# Mutating a nanobody against a bacterial poly(A) polymerase

The surface this nanobody covers is a helical patch on a bacterial poly(A) polymerase, with charged and hydrophobic side chains close together.

Target, possibly a single domain: MMRVKINLDTMTDINDFVKIMAGYDGNVYLTDKDRAFVVSAKSMLGAIYSMEWGEVWCESDKDIYHLIAPFVAQE

Starting nanobody: EVQLVESGGGVVQPGGSLRLSCVASRILLSLYIIAWYRQTPGNQRDWLATIKGGGKTFYADSVKGRFTVSRDNAKNTVYLQMNSLRPEDTALYYCRDLRNNYWGQGTLVTVSS

Structures and outcomes here are all computed, so every effect on binding is a model's judgment of the interface, not a measurement. Numbering runs sequentially along each chain, without an antibody scheme.

On the target's acidic side, D13 forms a salt bridge with binder K52, while D16 pairs with binder R99 and touches binder I33. R99 also lies near the target's positive K19. Binder L98 rests on target I20, and F58 on target A69 and P70. Framework residues Y37 and W47 cover the area around target H66.

Mutations are always in the binder. Each design is compared with the reference, the best so far, initially the starting nanobody.

## I33M + F58V + L98F + R99Y

Predicted binding after I33M + F58V + L98F + R99Y is far worse than that of the reference. F58V removes the ring lying on target A69 and P70, R99Y gives up the charge pairing with target D16, and L98F adds bulk at target I20. The model cannot place this binder reliably, so its new contacts are unknown.

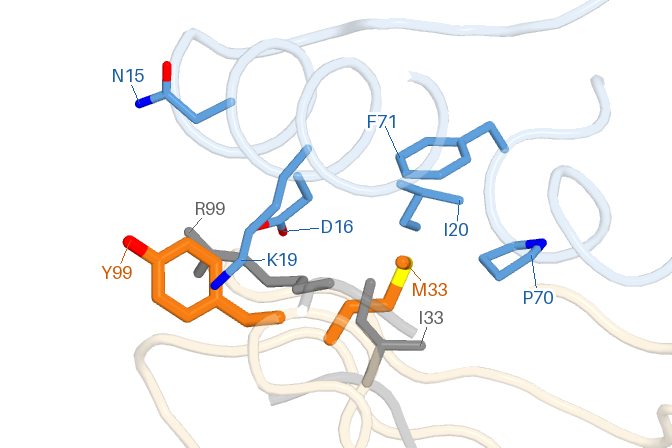
R99Y and I33M near target D16, K19 and I20, with old side chains gray, new ones orange and target residues blue. In every panel, a dashed line is a polar contact in that particular model; some don't hold up in repeat predictions, and the text doesn't count them.

## I33Y + K52H + L98V

The I33Y + K52H + L98V mutations severely compromise predicted affinity. No dependable pose emerges. Histidine is shorter than lysine and mostly neutral, so it probably cannot maintain the salt bridge to target D13, and valine may fall short of target I20.

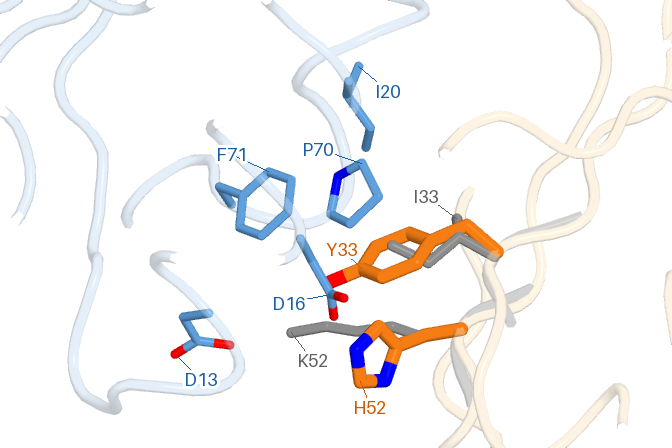
I33Y and K52H, overlaid on the reference pose, near target D13, D16 and P70.

## F58M + R96I + R99E

With F58M + R96I + R99E, binding drops sharply, per the model, and the pose is uncertain. R99E puts a negative charge where arginine pairs with target D16, making repulsion plausible. Losing the F58 ring or binder R96, which grazes target H66 and L67, could also contribute.

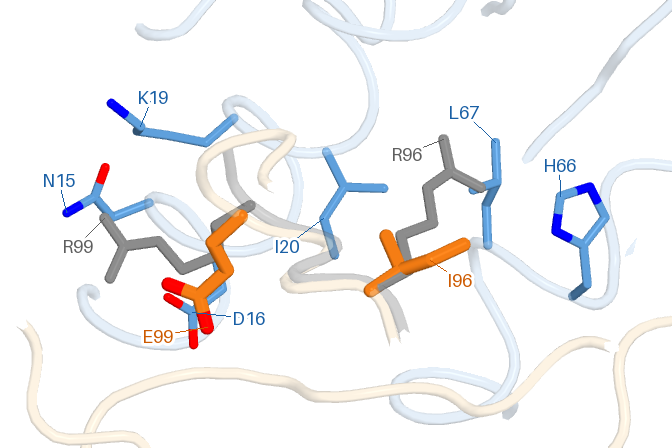
R99E and R96I, overlaid on the reference pose, near target D16, K19 and H66.

## R99Y + N101D

R99Y + N101D hurts predicted binding. Binder Y99 still lies against target D16 and K19 and adds a hydrogen bond to target N15, while binder K52 gains one to the target's P70 backbone. These apparently fail to offset the lost D16 salt bridge or some cost of D101, which, like the asparagine, only brushes target G23.

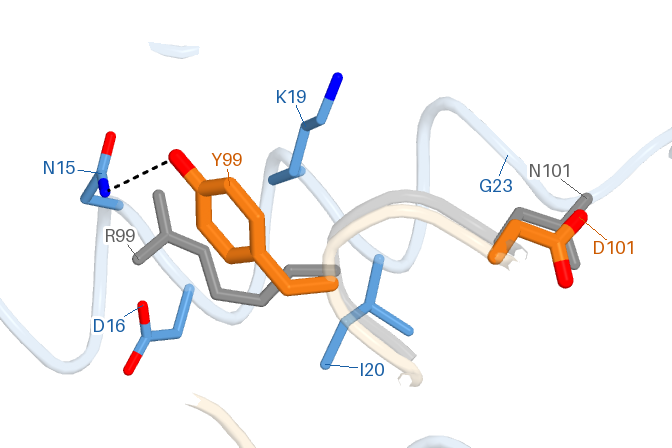
R99Y and N101D with target N15, D16, K19 and G23.

## Y32R + K56N + F58Y + N100D

Modelled binding after Y32R + K56N + F58Y + N100D is better than that of the reference. Binder D100 forms a salt bridge with target K19, where asparagine has no lasting contact. Y58 keeps the ring on target A69 and P70 and adds a hydrogen bond to the P70 backbone.

Binder I33 and L98 also pick up target F71 and L67, respectively, while positions 32 and 56 make no stable contact. The new polar interactions are plausible causes, though neither is tested alone. This design becomes the reference.

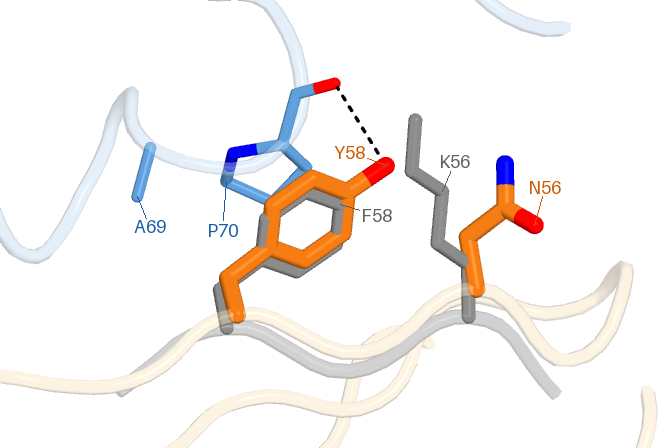
F58Y and K56N, shown with target A69 and P70.

## I33T + K52M + L98Y + D100Q

The I33T + K52M + L98Y + D100Q mutations greatly weaken expected affinity, leaving no credible pose. Neutral methionine and glutamine cannot form the salt bridges to target D13 and K19. Meanwhile, two greasy side chains that touch target F71 and I20 become more polar.

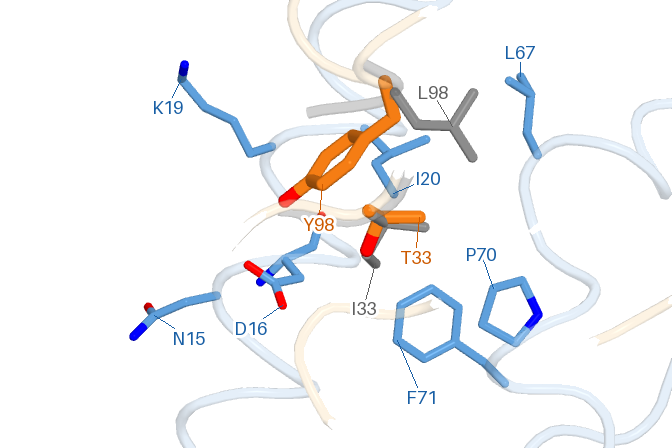
L98Y and I33T, overlaid on the reference pose, near target D16, I20 and F71.

## L28S + R99L

With L28S + R99L, binding rises, per the model. In the current reference, binder R99 only leans on target K19, no longer pairing with D16. Leucine instead packs against target D16 and I20, probably a better use of the position than holding a positive charge beside a lysine.

Position 28 has no persistent contact either way, and binder R32 now sits near target K19, a potential repulsion. Both mutations carry forward into the new reference.

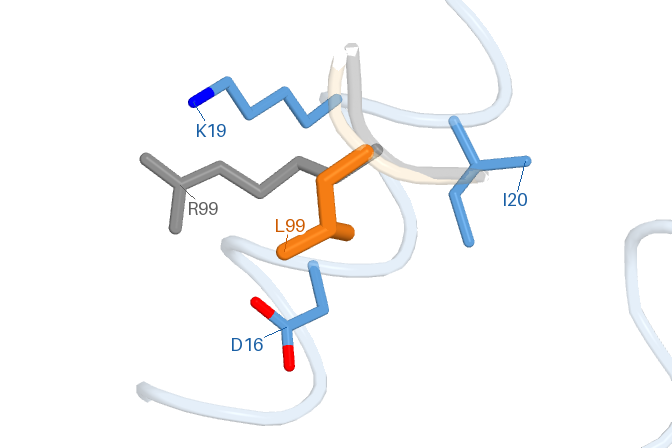
R99L with target D16, K19 and I20.

## I33W + R96K + L98Y

I33W + R96K + L98Y badly hurts predicted binding, and the model settles on no pose. R96K preserves charge, but the other mutations put large rings where aliphatic side chains meet target D16 and I20. Crowding is a reasonable guess.

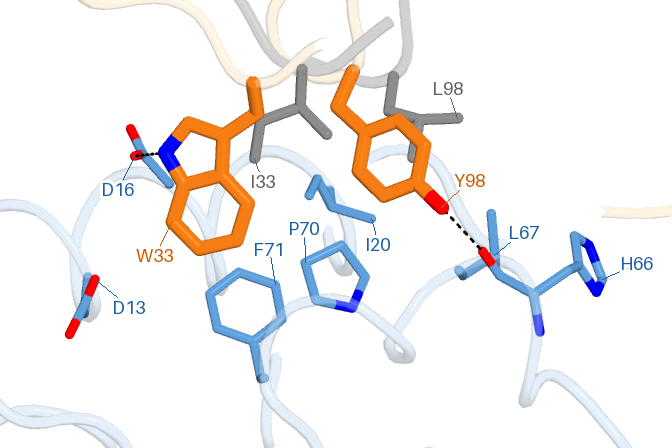
I33W and L98Y near target D16, I20 and F71.

## I33Y + K52G + L99V

Computed binding after I33Y + K52G + L99V is far below that of the reference. Glycine removes the side chain that reaches target D13 and P70, valine shortens the one against target I20, and tyrosine adds bulk at target D16. Without a trustworthy pose, these effects cannot be separated.

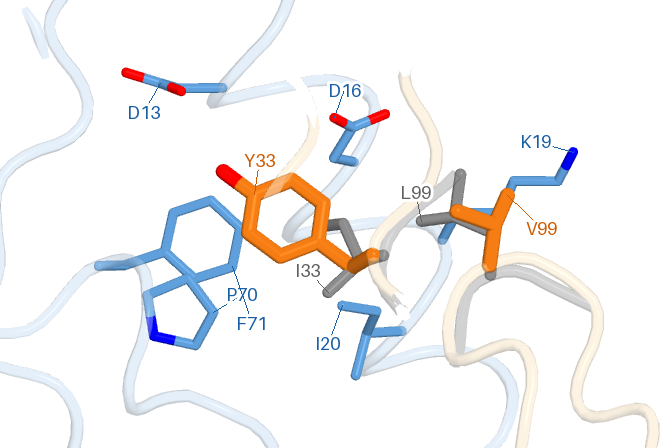
I33Y and L99V, overlaid on the reference pose, near target D16, K19 and I20.

## T50V + L98M + L99H + D100E

The T50V + L98M + L99H + D100E mutations heavily compromise predicted affinity, with no reliable placement. Glutamate keeps the charge facing target K19, and valine is about the size of the threonine on target P70. However, both leucines on target I20 change together, which may spoil the hydrophobic fit.

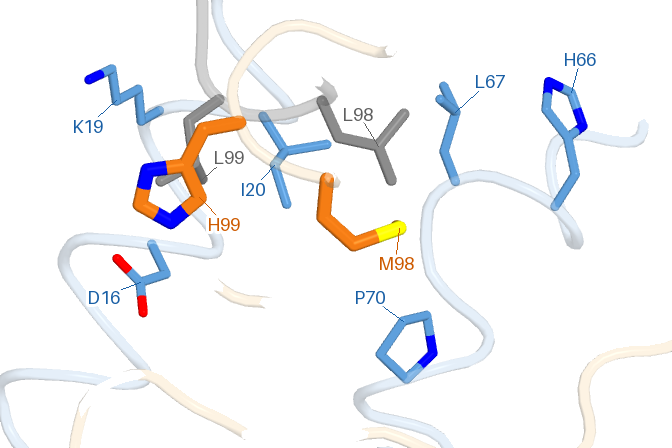
L98M and L99H near target D16, K19 and I20.

## R96S + L98V

With R96S + L98V, binding falls steeply, per the model, and the pose is unresolved. Valine may be too short to cover target I20 as leucine does. Binder R96 only skims target H66 and L67, but it could help support the CDR3 loop.

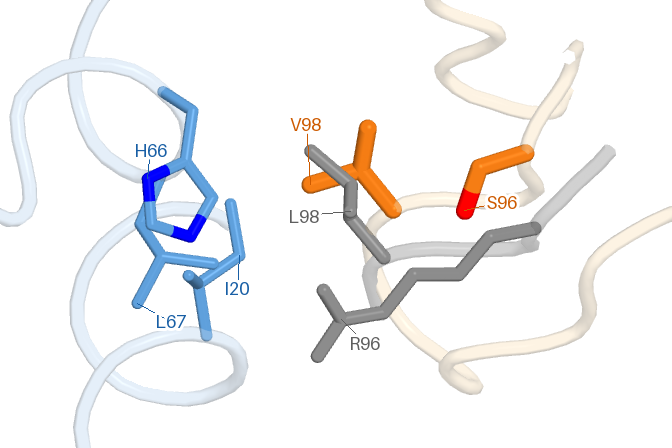
L98V and R96S with target I20, H66 and L67.

## I33V + K52R + G53S

I33V + K52R + G53S helps predicted binding. Binder K52 pairs with target D13 and rests on P70, whereas R52 bridges both D13 and D16 and extends its packing to F71. Arginine's broad, flat charged group is well suited to spanning neighboring carboxylates.

Binder V33 retains the contact with target D16, S53 has no consistent partner, and L99 gains packing on target K19. Arginine looks like the main contributor, though it arrives with company. This design is the new reference.

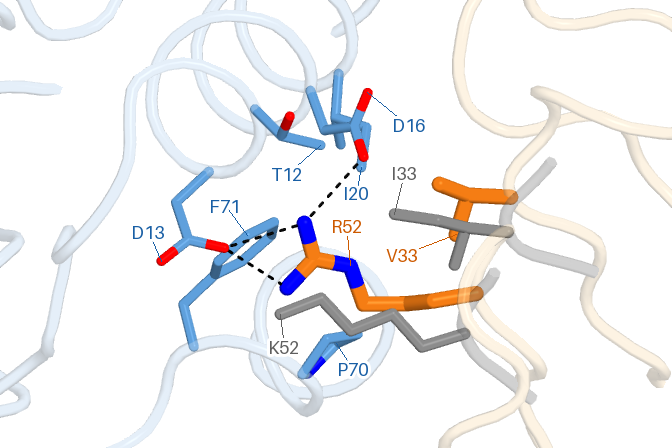
K52R and I33V with target D13, D16, P70 and F71.

## T50I + R52I + Y58F + D100S

Expected binding after T50I + R52I + Y58F + D100S is much worse than that of the reference, and no convincing pose is found. R52I and D100S remove the binder's charged partners for target D13, D16 and K19. Greasier side chains near target P70 apparently cannot compensate.

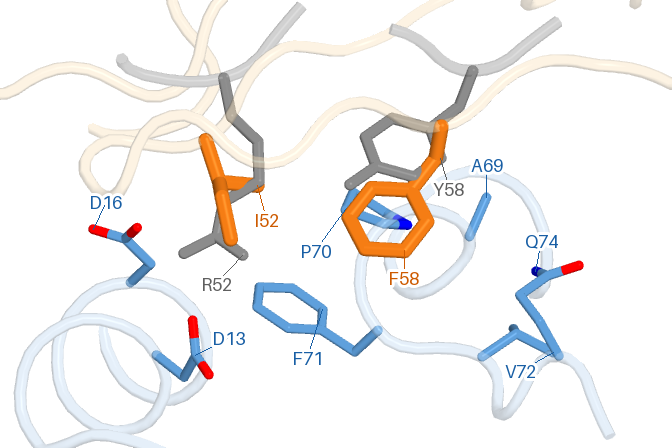
R52I and Y58F near target D13, D16, A69 and P70.

## S28L + R32S + V33I + R52K

The S28L + R32S + V33I + R52K mutations reduce predicted affinity. Binder K52 keeps target D13 and P70 but loses D16 and F71, while I33 touches target D16 just as valine does. R32S removes the like-charge encounter with target K19, yet any relief seems to be outweighed.

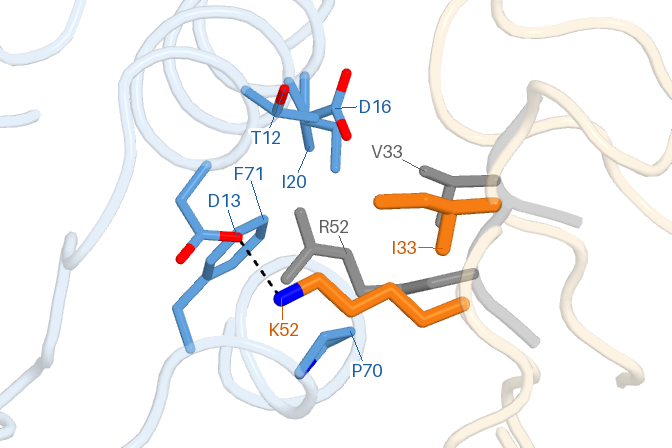
R52K and V33I with target D13, D16, P70 and F71.

## V33I + R52K + Y58F + D100N

With V33I + R52K + Y58F + D100N, binding drops markedly, per the model. Lysine again gives up target D16 and F71, and binder N100 loses the salt bridge to target K19. Binder L99 and R32 also lose their proximity to K19, while F58 still covers target A69 and P70.

The fall is larger than in the previous design, which shares V33I + R52K. That suggests D100 matters, although the missing Y58 hydroxyl and the differences at 28 and 32 may contribute.

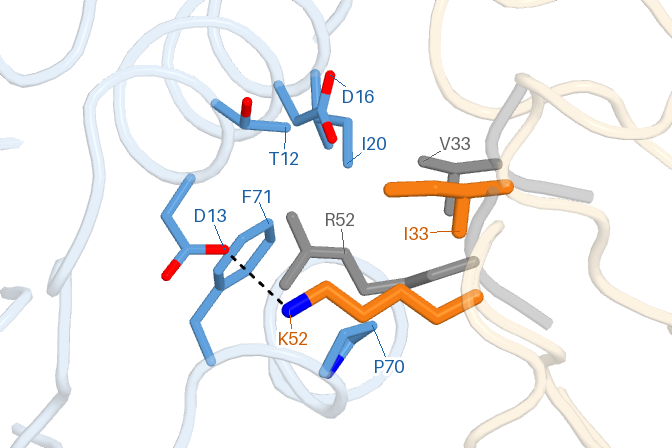
R52K and V33I beside target D13, D16 and F71.

## Y58I + R96L + L98F + N101L

Y58I + R96L + L98F + N101L strongly hurts modelled binding and leaves the pose in doubt. The binder loses its ring on target A69 and P70, gains one at target I20, and turns two peripheral polar residues hydrophobic. Extra grease seems to be no substitute for matching shape.

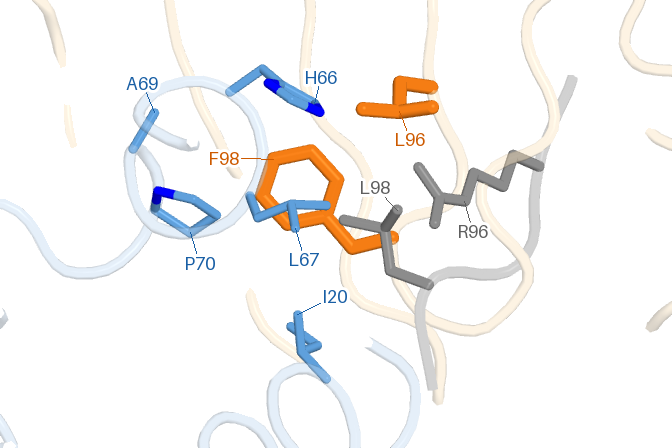
L98F and R96L near target I20, H66 and L67.

## S28L + L31T + R52K

Predicted binding after S28L + L31T + R52K is worse than that of the reference. Binder K52 again misses target D16 and F71. It gains a hydrogen bond to the target's P70 backbone, and binder T50 packs on P70, without rescuing the design. Positions 28 and 31 make no sustained contact and V33 is retained, so this is the clearest support for arginine at 52.

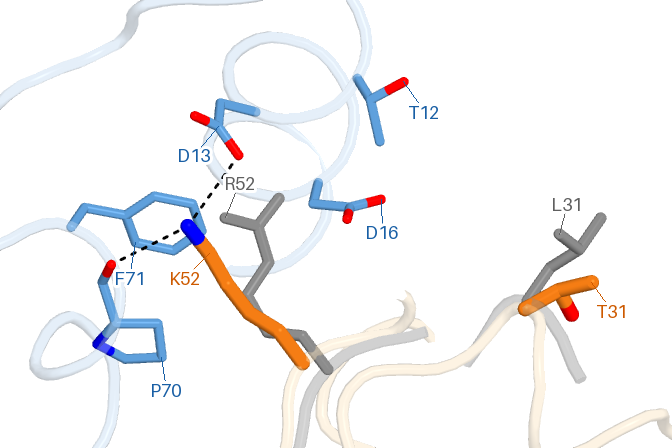
R52K and L31T, shown with target D13, D16 and P70.

## R52I + R96K

The R52I + R96K mutations drastically lower predicted affinity, and the model cannot position the binder with confidence. Isoleucine offers no charge to target D13 and D16, the likeliest explanation. R96K looks milder, but its effect is never isolated.

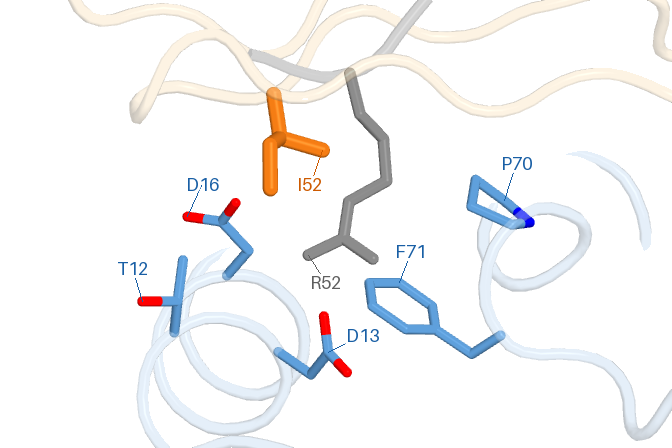
R52I with target D13, D16, P70 and F71.

## What this target wants from a binder

The best design overall carries L28S + Y32R + I33V + K52R + G53S + K56N + F58Y + R99L + N100D. Its modelled interface is confident, and it is predicted to bind far better than the start.

Final nanobody: EVQLVESGGGVVQPGGSLRLSCVASRISLSLRVIAWYRQTPGNQRDWLATIRSGGNTYYADSVKGRFTVSRDNAKNTVYLQMNSLRPEDTALYYCRDLLDNYWGQGTLVTVSS

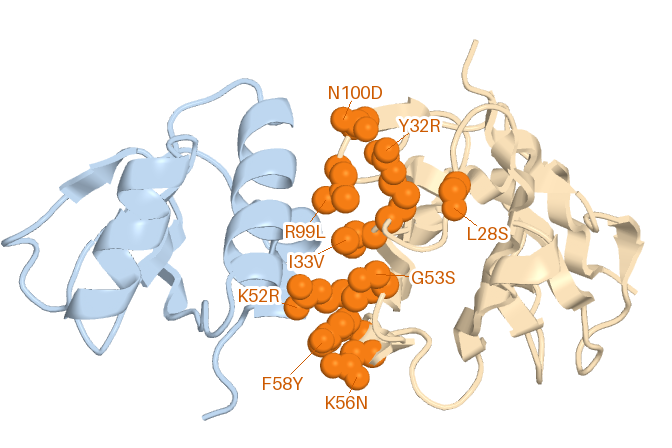
The final complex, with the target pale blue, the binder pale orange and side chains that differ from the start as orange spheres.

The predictions favor matched charges around a hydrophobic center. Binder position 52 does best as arginine, spanning target D13 and D16 while lying on P70 and F71. Position 100 favors aspartate opposite target K19. Leucines at 98 and 99 cover target I20, with a compact aliphatic residue at 33 against target D16 and an aromatic ring, preferably tyrosine, at 58 over target A69 and P70. Framework Y37 and W47 remain on target H66, though neither is varied.

The predictions argue against neutral residues at 52 or 100, large rings at 33, and replacing L98 or R96. Every design with such a change fares far worse, but each carries other mutations too, so these are warnings drawn from combinations rather than established rules for single positions.